# Nanobody variants against a Peregrinibacteria N-acetyltransferase domain

The target is an N-acetyltransferase domain-containing protein from Candidatus Peregrinibacteria, and the sequence shown may be just one domain of it.

Target: MMEEHVHCRKAVPGDEHAVSALAKRLEIHEGDDPSLAMHRGFLFYAKPEEVYRQRFSISQYCFIAEQEGEIVGALVAHDRGELEELGASLKYPRALVEYLFSLQYPHWIYIDELAVHPGHQHHGIGQHLYDFAFGNVPGSVLLAGISHDPIPNEASLHFFTKNGHTLLTELQEGEWLCGIYGRTIT

Starting nanobody (VHH): QVQLQESGGGLVMTGGSLRLSCAVSGRSLFNMKVAWFRQAPGKEREFVSGMIVISGKTYSADSVKDRFTISRDKTKNTVYLQMNSLKPEDTAVYYCAAVPFPFGGDPLSPSSYDYWGQGTQVTVSS

In silico complex, binder last:
């Protein structure tokens, strides 16, 4: 009897096509029921392939989940030094950049994206990725930006609060209201 | 990958109307912030009107808010600028610009937008 296994590994250049395709499945679309999008989870915008390739080439905190040779999940995260190296190519909203670089924690990791294939969302893949990525980063503060407005991301909120993140602040960037949810790893 | 193509410019008399189009390819408009800018000879590029498509919110410069309306056509993935009661001071090259939501920052700044069309000339004669 074959058992289903989720294998997590470091994302590397070459994974960007599959990860970009995965992210596009999670983009919110016109006509989506906002209530369903909020509960299923979503991205406002999937990154282009070349952006993922760049992130994978410089980051020690980008990971993918595989099941039977298919990429079914991805986590993209960066510490301060990695965000500094990305520089102008980062393209984060200004308020987010200003907040992150004002932080005085000895070490923090910003979780940019956690994406799970829609057909696999109830099988713990997001949790496996999170645990794999952050199971051994003692002393780090993990930060996630979760949309509160114009569309609340309730799925992300439930996931990160279940994992011990609590609201630190809200950031406003035009019409976007983003909650920053933090967790200190001991 | 995202490309913008303006059309609809031309010569029009004072008091007339014109509708500019910005066809967007490569990505759905829904996930974009889109704006019209204009640049008269010897002047800096200035904001005219913009839309945050996901929320439906629109913005217009005070000088045009009673005369210009930004809108879109979902099926054609196209943004429009309806310009009414045109004046000679509206003469400029009009540019369409876009950036993915929620990026960009200040919607009035040209530096907030990643993608630009080639521009279309609007000339308003007396």
């Amino acid at each position: 009897m074959m058992e289903e296994h989720v294998h997590c590994r470091k994302a590397v250049p070459g994974d960007e096509h599959a990860v970009s395709a995965l992210a596009k499945r999670l983009e919110i679309h016109e006509g989506d029921d906002p209530s369903l999008a909020m509960h299923r989870g979503f991205l406002f915008y999937a990154k282009p392939e070349e952006v993922y390739r760049q992130r994978f080439s410089i980051s020690q905190y980008c990971f993918i989940a595989e099941q039977e040779g298919e990429i079914v999940g991805a986590l993209v995260a960066h510490d301060r030094g990695e965000l500094e190296e990305l520089g102008a190519s980062l393209k984060y909203p200004r308020a987010l950049v200003e907040y992150l670089f004002s932080l005085q924690y000895p070490h923090w990791i910003y979780i940019d994206e956690l994406a799970v294939h829609p057909g696999h969302q109830h099988h713990g893949i997001g949790q496996h990725l999170y645990d794999f990525a952050f199971g051994n980063v003692p002393g780090s503060v993990l930060l996630a930006g979760i949309s509160h407005d114009p569309i609340p991301n309730e799925a992300s909120l439930h996931f990160f609060t279940k994992n011990g993140h609590t609201l630190l602040t809200e950031l406003q960037e035009g019409e976007w209201l983003c909650g920053i949810y933090g967790r200190t790893i001991t | 990958q995202v490309q913008l193509q303006e059309s609809g410019g031309g010569l029009v008399m004072t008091g007339g109307s014109l509708r500019l189009s910005c066809a967007v390819s490569g990505r759905s408009l829904f996930n974009m912030k889109v704006a019209w800018f204009r640049q008269a000879p010897g002047k800096e590029r200035e904001f005219v009107s913009g839309m945050i498509v996901i929320s439906g919110k629109t913005y217009s410069a005070d000088s045009v808010k009673d005369r210009f309306t930004i809108s879109r056509d979902k099926t054609k993935n196209t943004v429009y600028l309806q310009m009414n009661s045109l004046k000679p001071e509206d003469t400029a090259v009009y540019y369409c610009a876009a950036v993915p939501f929620p990026f960009g920052g200040d919607p009035l700044s040209p530096s907030s937008y990643d993608y630009w069309g080639q521009g279309t000339q609007v000339t308003v004669s007396s």

Residues are numbered sequentially along each chain, without antibody numbering. The target site is mostly loops: E27 to E30, F44 to A46, P48, K91 to P93, P150, I151 and E175. Strands add E173 and W176, and helices add E50 and R94.

At the start, the binder's CDR1 lies along target E27 to E30, CDR2 sits near target E175, and CDR3 meets target F44, Y45, W176 and K91 to P93. All structures and binding outcomes here are computational estimates, and none has been measured. Each variant is built from, and compared with, the best design so far, called the parent.

## 1. I52T

Per the model, I52T in CDR2 probably boosts affinity for the target. Isoleucine packs against target E175, and threonine does the same, so the contacts alone do not explain the gain. A plausible reading is that a smaller side chain with a hydroxyl makes a better neighbor for a carboxylate than pure hydrocarbon does. T52 is carried forward.

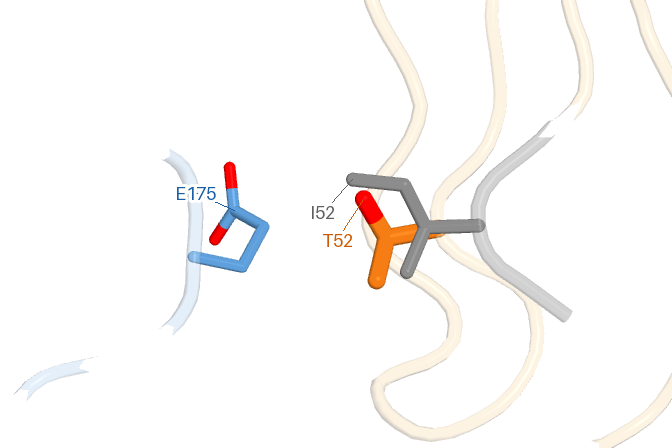
I52T beside target E175, with the old side chain in gray, the new one in orange and target residues in blue. Only one of the repeated predictions is pictured each time, with dashes for its possible hydrogen bonds; the text counts only contacts that most of the models share.

## 2. N31F, S55L, F101G, P102L

Applied to the parent, N31F, S55L, F101G and P102L are together predicted to disfavor binding strongly. The model no longer places the nanobody reliably on the target.

In the parent, N31 in CDR1 hydrogen-bonds to the backbone of target I28 and F44, which a phenylalanine side chain cannot do. S55 in CDR2 only grazes target E175. In CDR3, F101 packs against target F44, P150 and W176, and P102 against F44 and W176. Glycine removes the ring at 101, and leucine frees the backbone at 102. The blame cannot be assigned to any one mutation, and the parent stays.

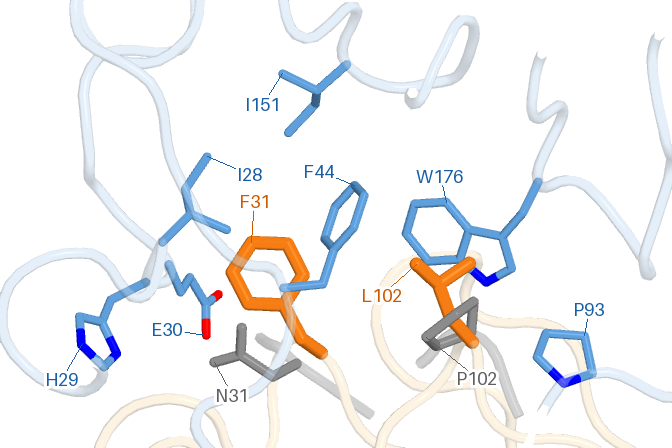
N31F and P102L with target I28, H29, E30, F44, P93, I151 and W176.

## 3. P102Y

With P102Y, the nanobody is predicted to bind far more loosely than the parent. Tyrosine keeps proline's contacts with target F44 and W176 and also reaches Y45 and P93. Elsewhere, binder N31 gains packing on target F44, S55 hydrogen-bonds to target E175, and the backbone of G104 hydrogen-bonds to target E173.

However, binder P100 and F103 both lose contact with target Y45. The compact, rigid proline may hold CDR3 in a shape that a large ring disturbs. P102 is retained.

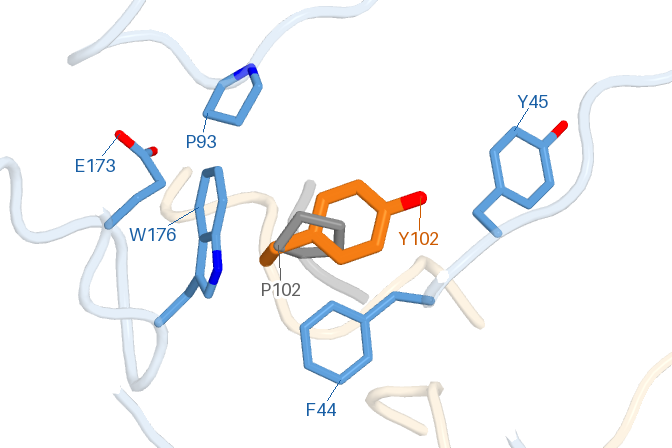
P102Y among target F44, Y45, P93, E173 and W176.

## 4. F101L

The model suggests that F101L lowers affinity. Phenylalanine spans target F44, P150 and W176, whereas leucine reaches only F44. Binder I54 picks up target P150 and S55 gains a hydrogen bond to target E175, but these evidently do not compensate. Hydrophobic character alone seems insufficient here, and the reach and flat face of the ring probably matter. F101 stays.

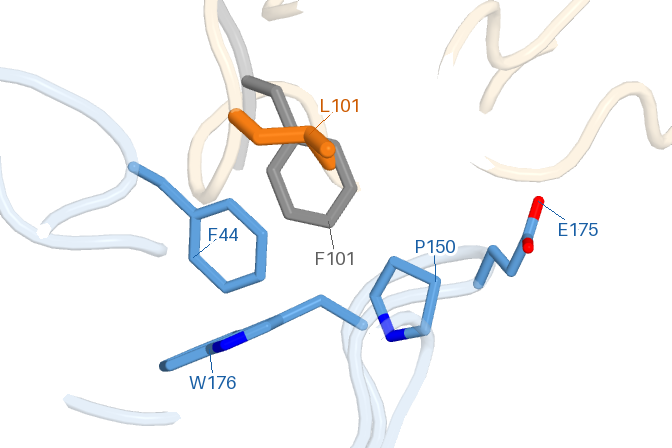
F101L with target F44, P150, E175 and W176.

## 5. N31M

On the parent, N31M is expected to disfavor binding. Methionine packs against target I28 and F44, the same residues whose backbone asparagine hydrogen-bonds, and binder I54 gains contact with target P150. The exchange of hydrogen bonds for nonpolar packing probably leaves the target's backbone groups covered but without a partner. N31 is kept.

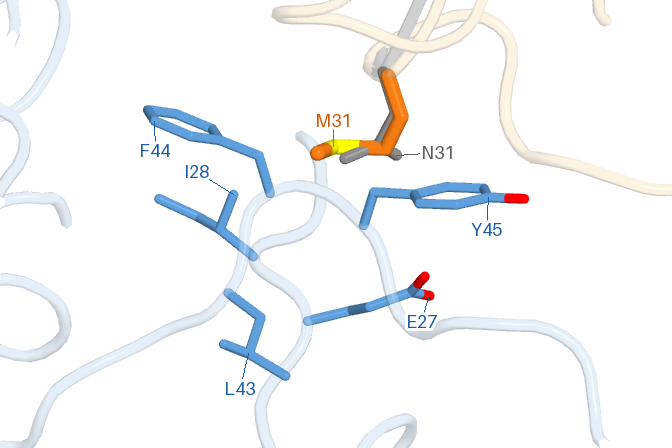
N31M with target E27, I28, L43, F44 and Y45.

## 6. N31E

The mutation here is N31E, and the result is a much looser predicted binder than the parent. No dependable binding pose emerges, so there are no new contacts to read.

Glutamate is polar, but it is longer than asparagine and cannot donate a hydrogen bond when charged. It also brings negative charge near target E27 and E30. Together with N31M, this suggests that the position needs the amide's particular bonding to the target backbone. The parent is unchanged.

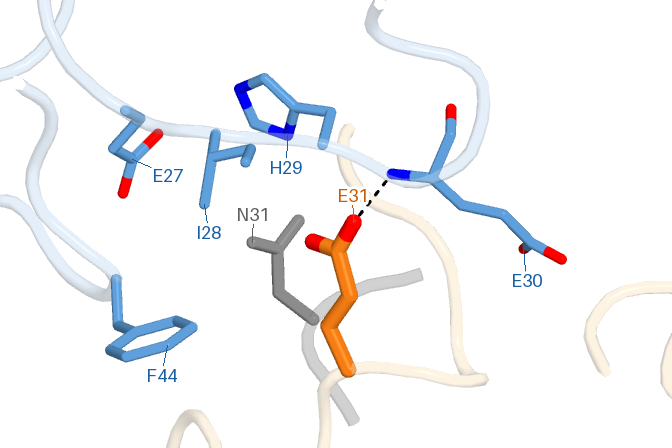
N31E near target E27, I28, H29, E30 and F44.

## 7. S55T

According to the model, S55T probably raises affinity. Serine in this CDR2 position hardly reaches target E175, while threonine packs against both E175 and P150. The added methyl group likely fills a little space by the proline ring while preserving a hydroxyl near the acid. T55 joins T52 in the new parent.

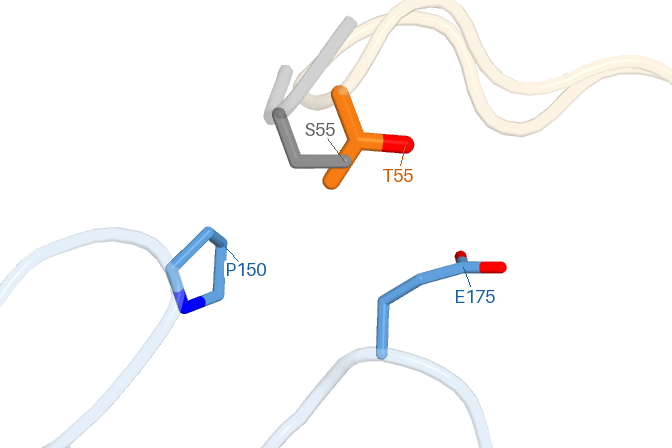
S55T beside target P150 and E175.

## 8. G105L

Introduced into the parent, G105L is predicted to weaken binding. This CDR3 glycine only skims target R94 and E173. Leucine packs on R94, and binder T55 gains a hydrogen bond to target E175, but binder P102 loses its contact with target F44.

Glycine may allow a loop conformation that leucine resists, so that a new contact at the edge costs a more central one. G105 remains.

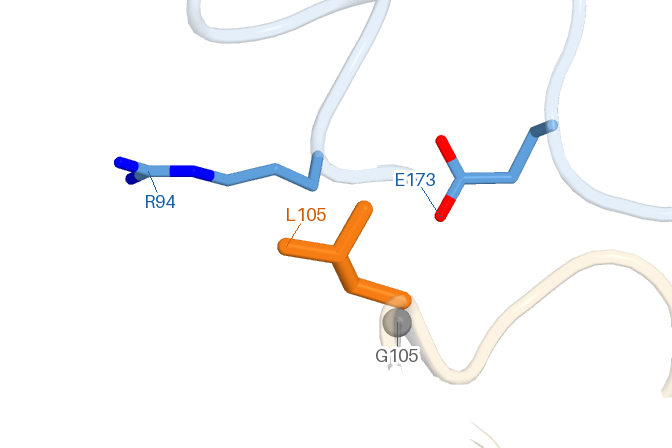
G105L with target R94 and E173.

## 9. F101A

F101A yields a nanobody expected to bind far less tightly than the parent. In the current parent, F101 contacts target F44, P150, E175 and W176, and alanine retains only W176. Binder I54 gains packing on target I151 and W176, and T55 hydrogen-bonds to target E175, while K57 loses E175 and F103 loses target Y45.

The predicted penalty is plain with leucine and large with alanine, which fits a site that needs the bulk of the phenyl ring to fill it. F101 is retained.

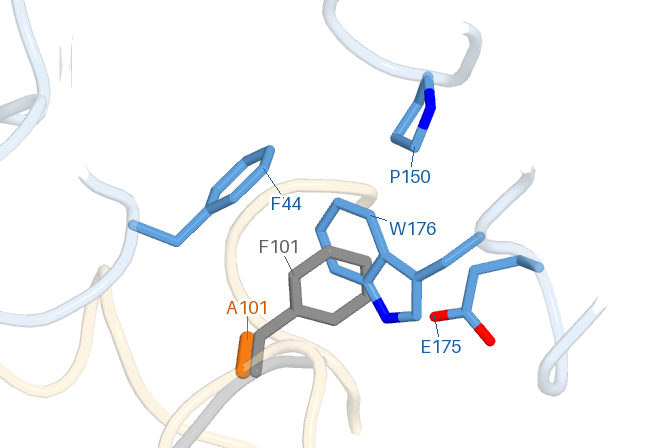
F101A with target F44, P150, E175 and W176.

## 10. F30S, N31M, I54M, K57W

Per the model, combining F30S and N31M in CDR1 with I54M and K57W in CDR2 probably lowers affinity sharply. The complex has no trustworthy predicted arrangement.

In the parent, F30 lies against target I28, H29 and E30, a surface that serine is likely too small to cover. N31 supplies its hydrogen bonds to the target backbone, I54 packs on target F44, and K57 sets a positive side chain against target E175. N31M was already unfavorable alone, but the share of the other mutations is unknown. None is carried forward from this variant.

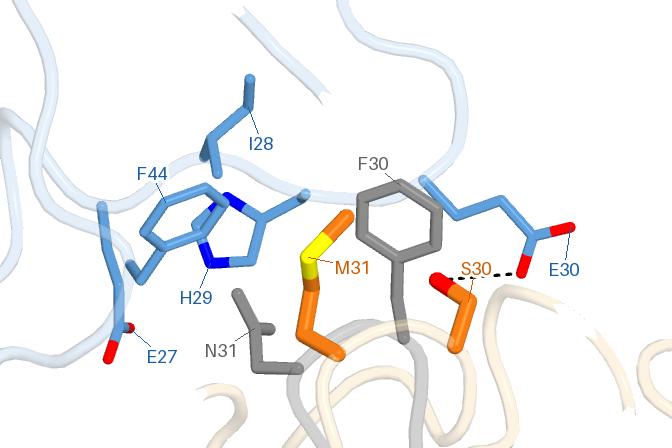
N31M and F30S with target E27, I28, H29, E30 and F44.

## 11. P100F

Applied to the parent, P100F is predicted to be roughly neutral for binding. Proline and phenylalanine both pack on target Y45. Binder T55 gains a hydrogen bond to target E175, while R27 loses its packing on Y45 and P102 loses target F44. The position appears to accept a larger ring, with gains and losses that may cancel. The parent keeps P100.

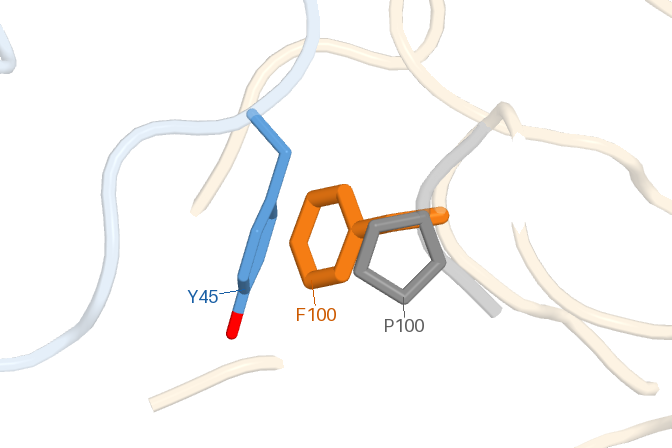
P100F against target Y45.

## 12. P102F

This variant carries P102F and is modelled as a looser binder than the parent. Phenylalanine keeps target F44 and W176 and adds Y45. Binder N31 gains packing on target F44 and I54 on target I151, while F101 loses contact with target E175.

The predicted drop is smaller than with tyrosine, but both aromatics add contacts and still fall behind their parents. The contact changes explain this poorly, and proline's restraint on the backbone remains a reasonable guess. P102 stays.

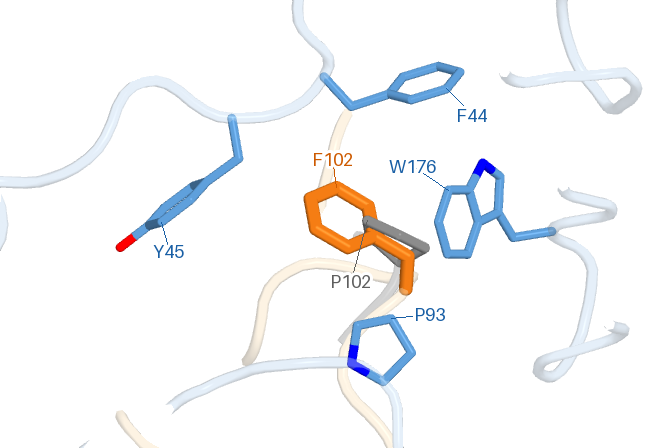
P102F among target F44, Y45, P93 and W176.

## 13. R27W, F101W, P102A, Y115R

The model indicates that R27W, F101W, P102A and Y115R together probably reduce affinity by a wide margin. It cannot settle on a convincing bound position.

In the parent's CDR1, R27 forms a salt bridge with target E27, packs on Y45 and hydrogen-bonds to the backbone of A46. Tryptophan cannot supply that charge. In CDR3, the packing of F101 and P102 around target F44 and W176 is altered at the same time, while Y115 has only marginal contact with target Y45 to lose. This combination does not reveal whether tryptophan alone would fit at 101. The parent stands.

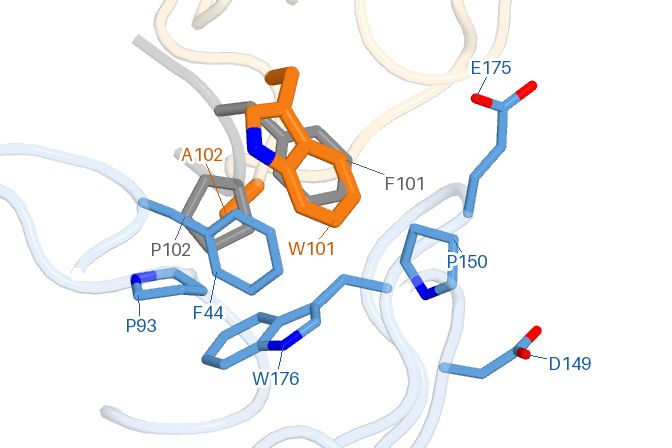
F101W and P102A with target F44, P93, D149, P150, E175 and W176.

## 14. M32L, I54M, V99T, F103Q

Added to the parent, M32L, I54M, V99T and F103Q are together predicted to favor binding. Positions 32 in CDR1 and 99 in CDR3 make no consistent target contact before or after, so any effect there is presumably indirect. M54 packs on target F44, as isoleucine did.

The clearest change is in CDR3. F103 covered target Y45, K91, Y92 and P93, whereas Q103 touches only K91, and binder G104 now forms a backbone-to-backbone hydrogen bond with target R94. A flexible, polar side chain may let the loop settle into that bond, but no mutation is isolated and none can take the credit. All four are carried forward.

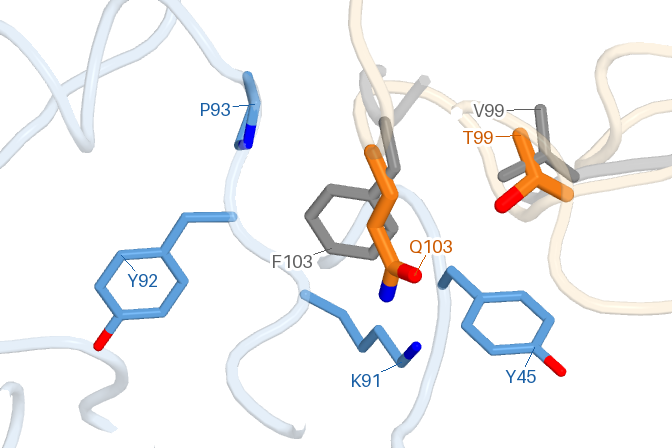
F103Q and V99T with target Y45, K91, Y92 and P93.

## 15. M54R, K57T, P100F, Q103F

With M54R, K57T, P100F and Q103F, the nanobody is predicted to bind far more weakly than the parent. R54 still packs on target F44, T57 on E175 and F100 on Y45. F103 recovers target Y45, Y92 and P93 alongside K91, and the backbone of binder G105 gains a hydrogen bond to target E173.

The losses are in CDR1, which is not mutated. N31 no longer hydrogen-bonds to the backbone of target I28 and F44, and R27 stops packing on target Y45. Losing the N31 bonds could account for much of the drop, in line with the single mutations there, though which change displaces them is unresolved. The parent is kept.

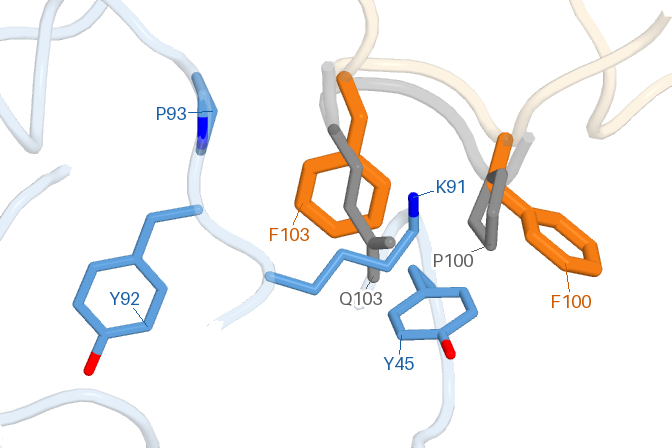
Q103F and P100F with target Y45, K91, Y92 and P93.

## The best design and what the target favors

Variant 14 is the best overall, carrying M32L, I52T, I54M, S55T, V99T and F103Q. It is predicted to bind far better than the starting nanobody, with a well-defined modelled interface.

Final nanobody: QVQLQESGGGLVMTGGSLRLSCAVSGRSLFNLKVAWFRQAPGKEREFVSGMTVMTGKTYSADSVKDRFTISRDKTKNTVYLQMNSLKPEDTAVYYCAATPFPQGGDPLSPSSYDYWGQGTQVTVSS

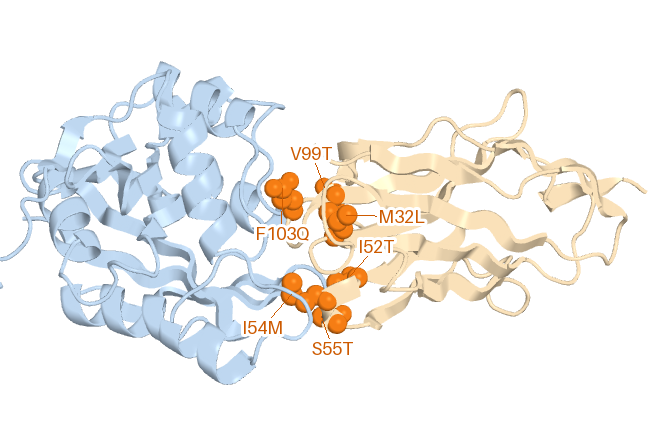
The whole final complex, with the target in pale blue, the binder in pale orange and side chains that differ from the start as orange spheres.

The predictions favor a phenyl ring at binder 101 and a compact proline at 102, packed against target F44 and W176, with the ring also reaching P150. They favor asparagine at binder 31 for hydrogen bonds to the backbone of target I28 and F44. Beside target E175, they prefer threonine at binder 52 and 55. In the final model, T52 and binder Y59 hydrogen-bond to that glutamate, and binder K57 packs against it.

Around this core, the best design pairs binder R27 with target E27, framework R72 with target E30, and D114 with target K91, while binder F30 covers target I28 to E30. These residues are not tested singly, so their importance is inferred. Likewise, M54 on target F44 and Q103 on target K91 are supported only as part of a group. Binder 100 accepts proline or phenylalanine against target Y45.

The predictions argue against shrinking F101, putting an aromatic at 102, replacing N31 with a hydrophobic or acidic residue, and adding leucine's bulk at G105. They favor keeping the central packing and backbone hydrogen bonds intact over adding contacts with larger side chains.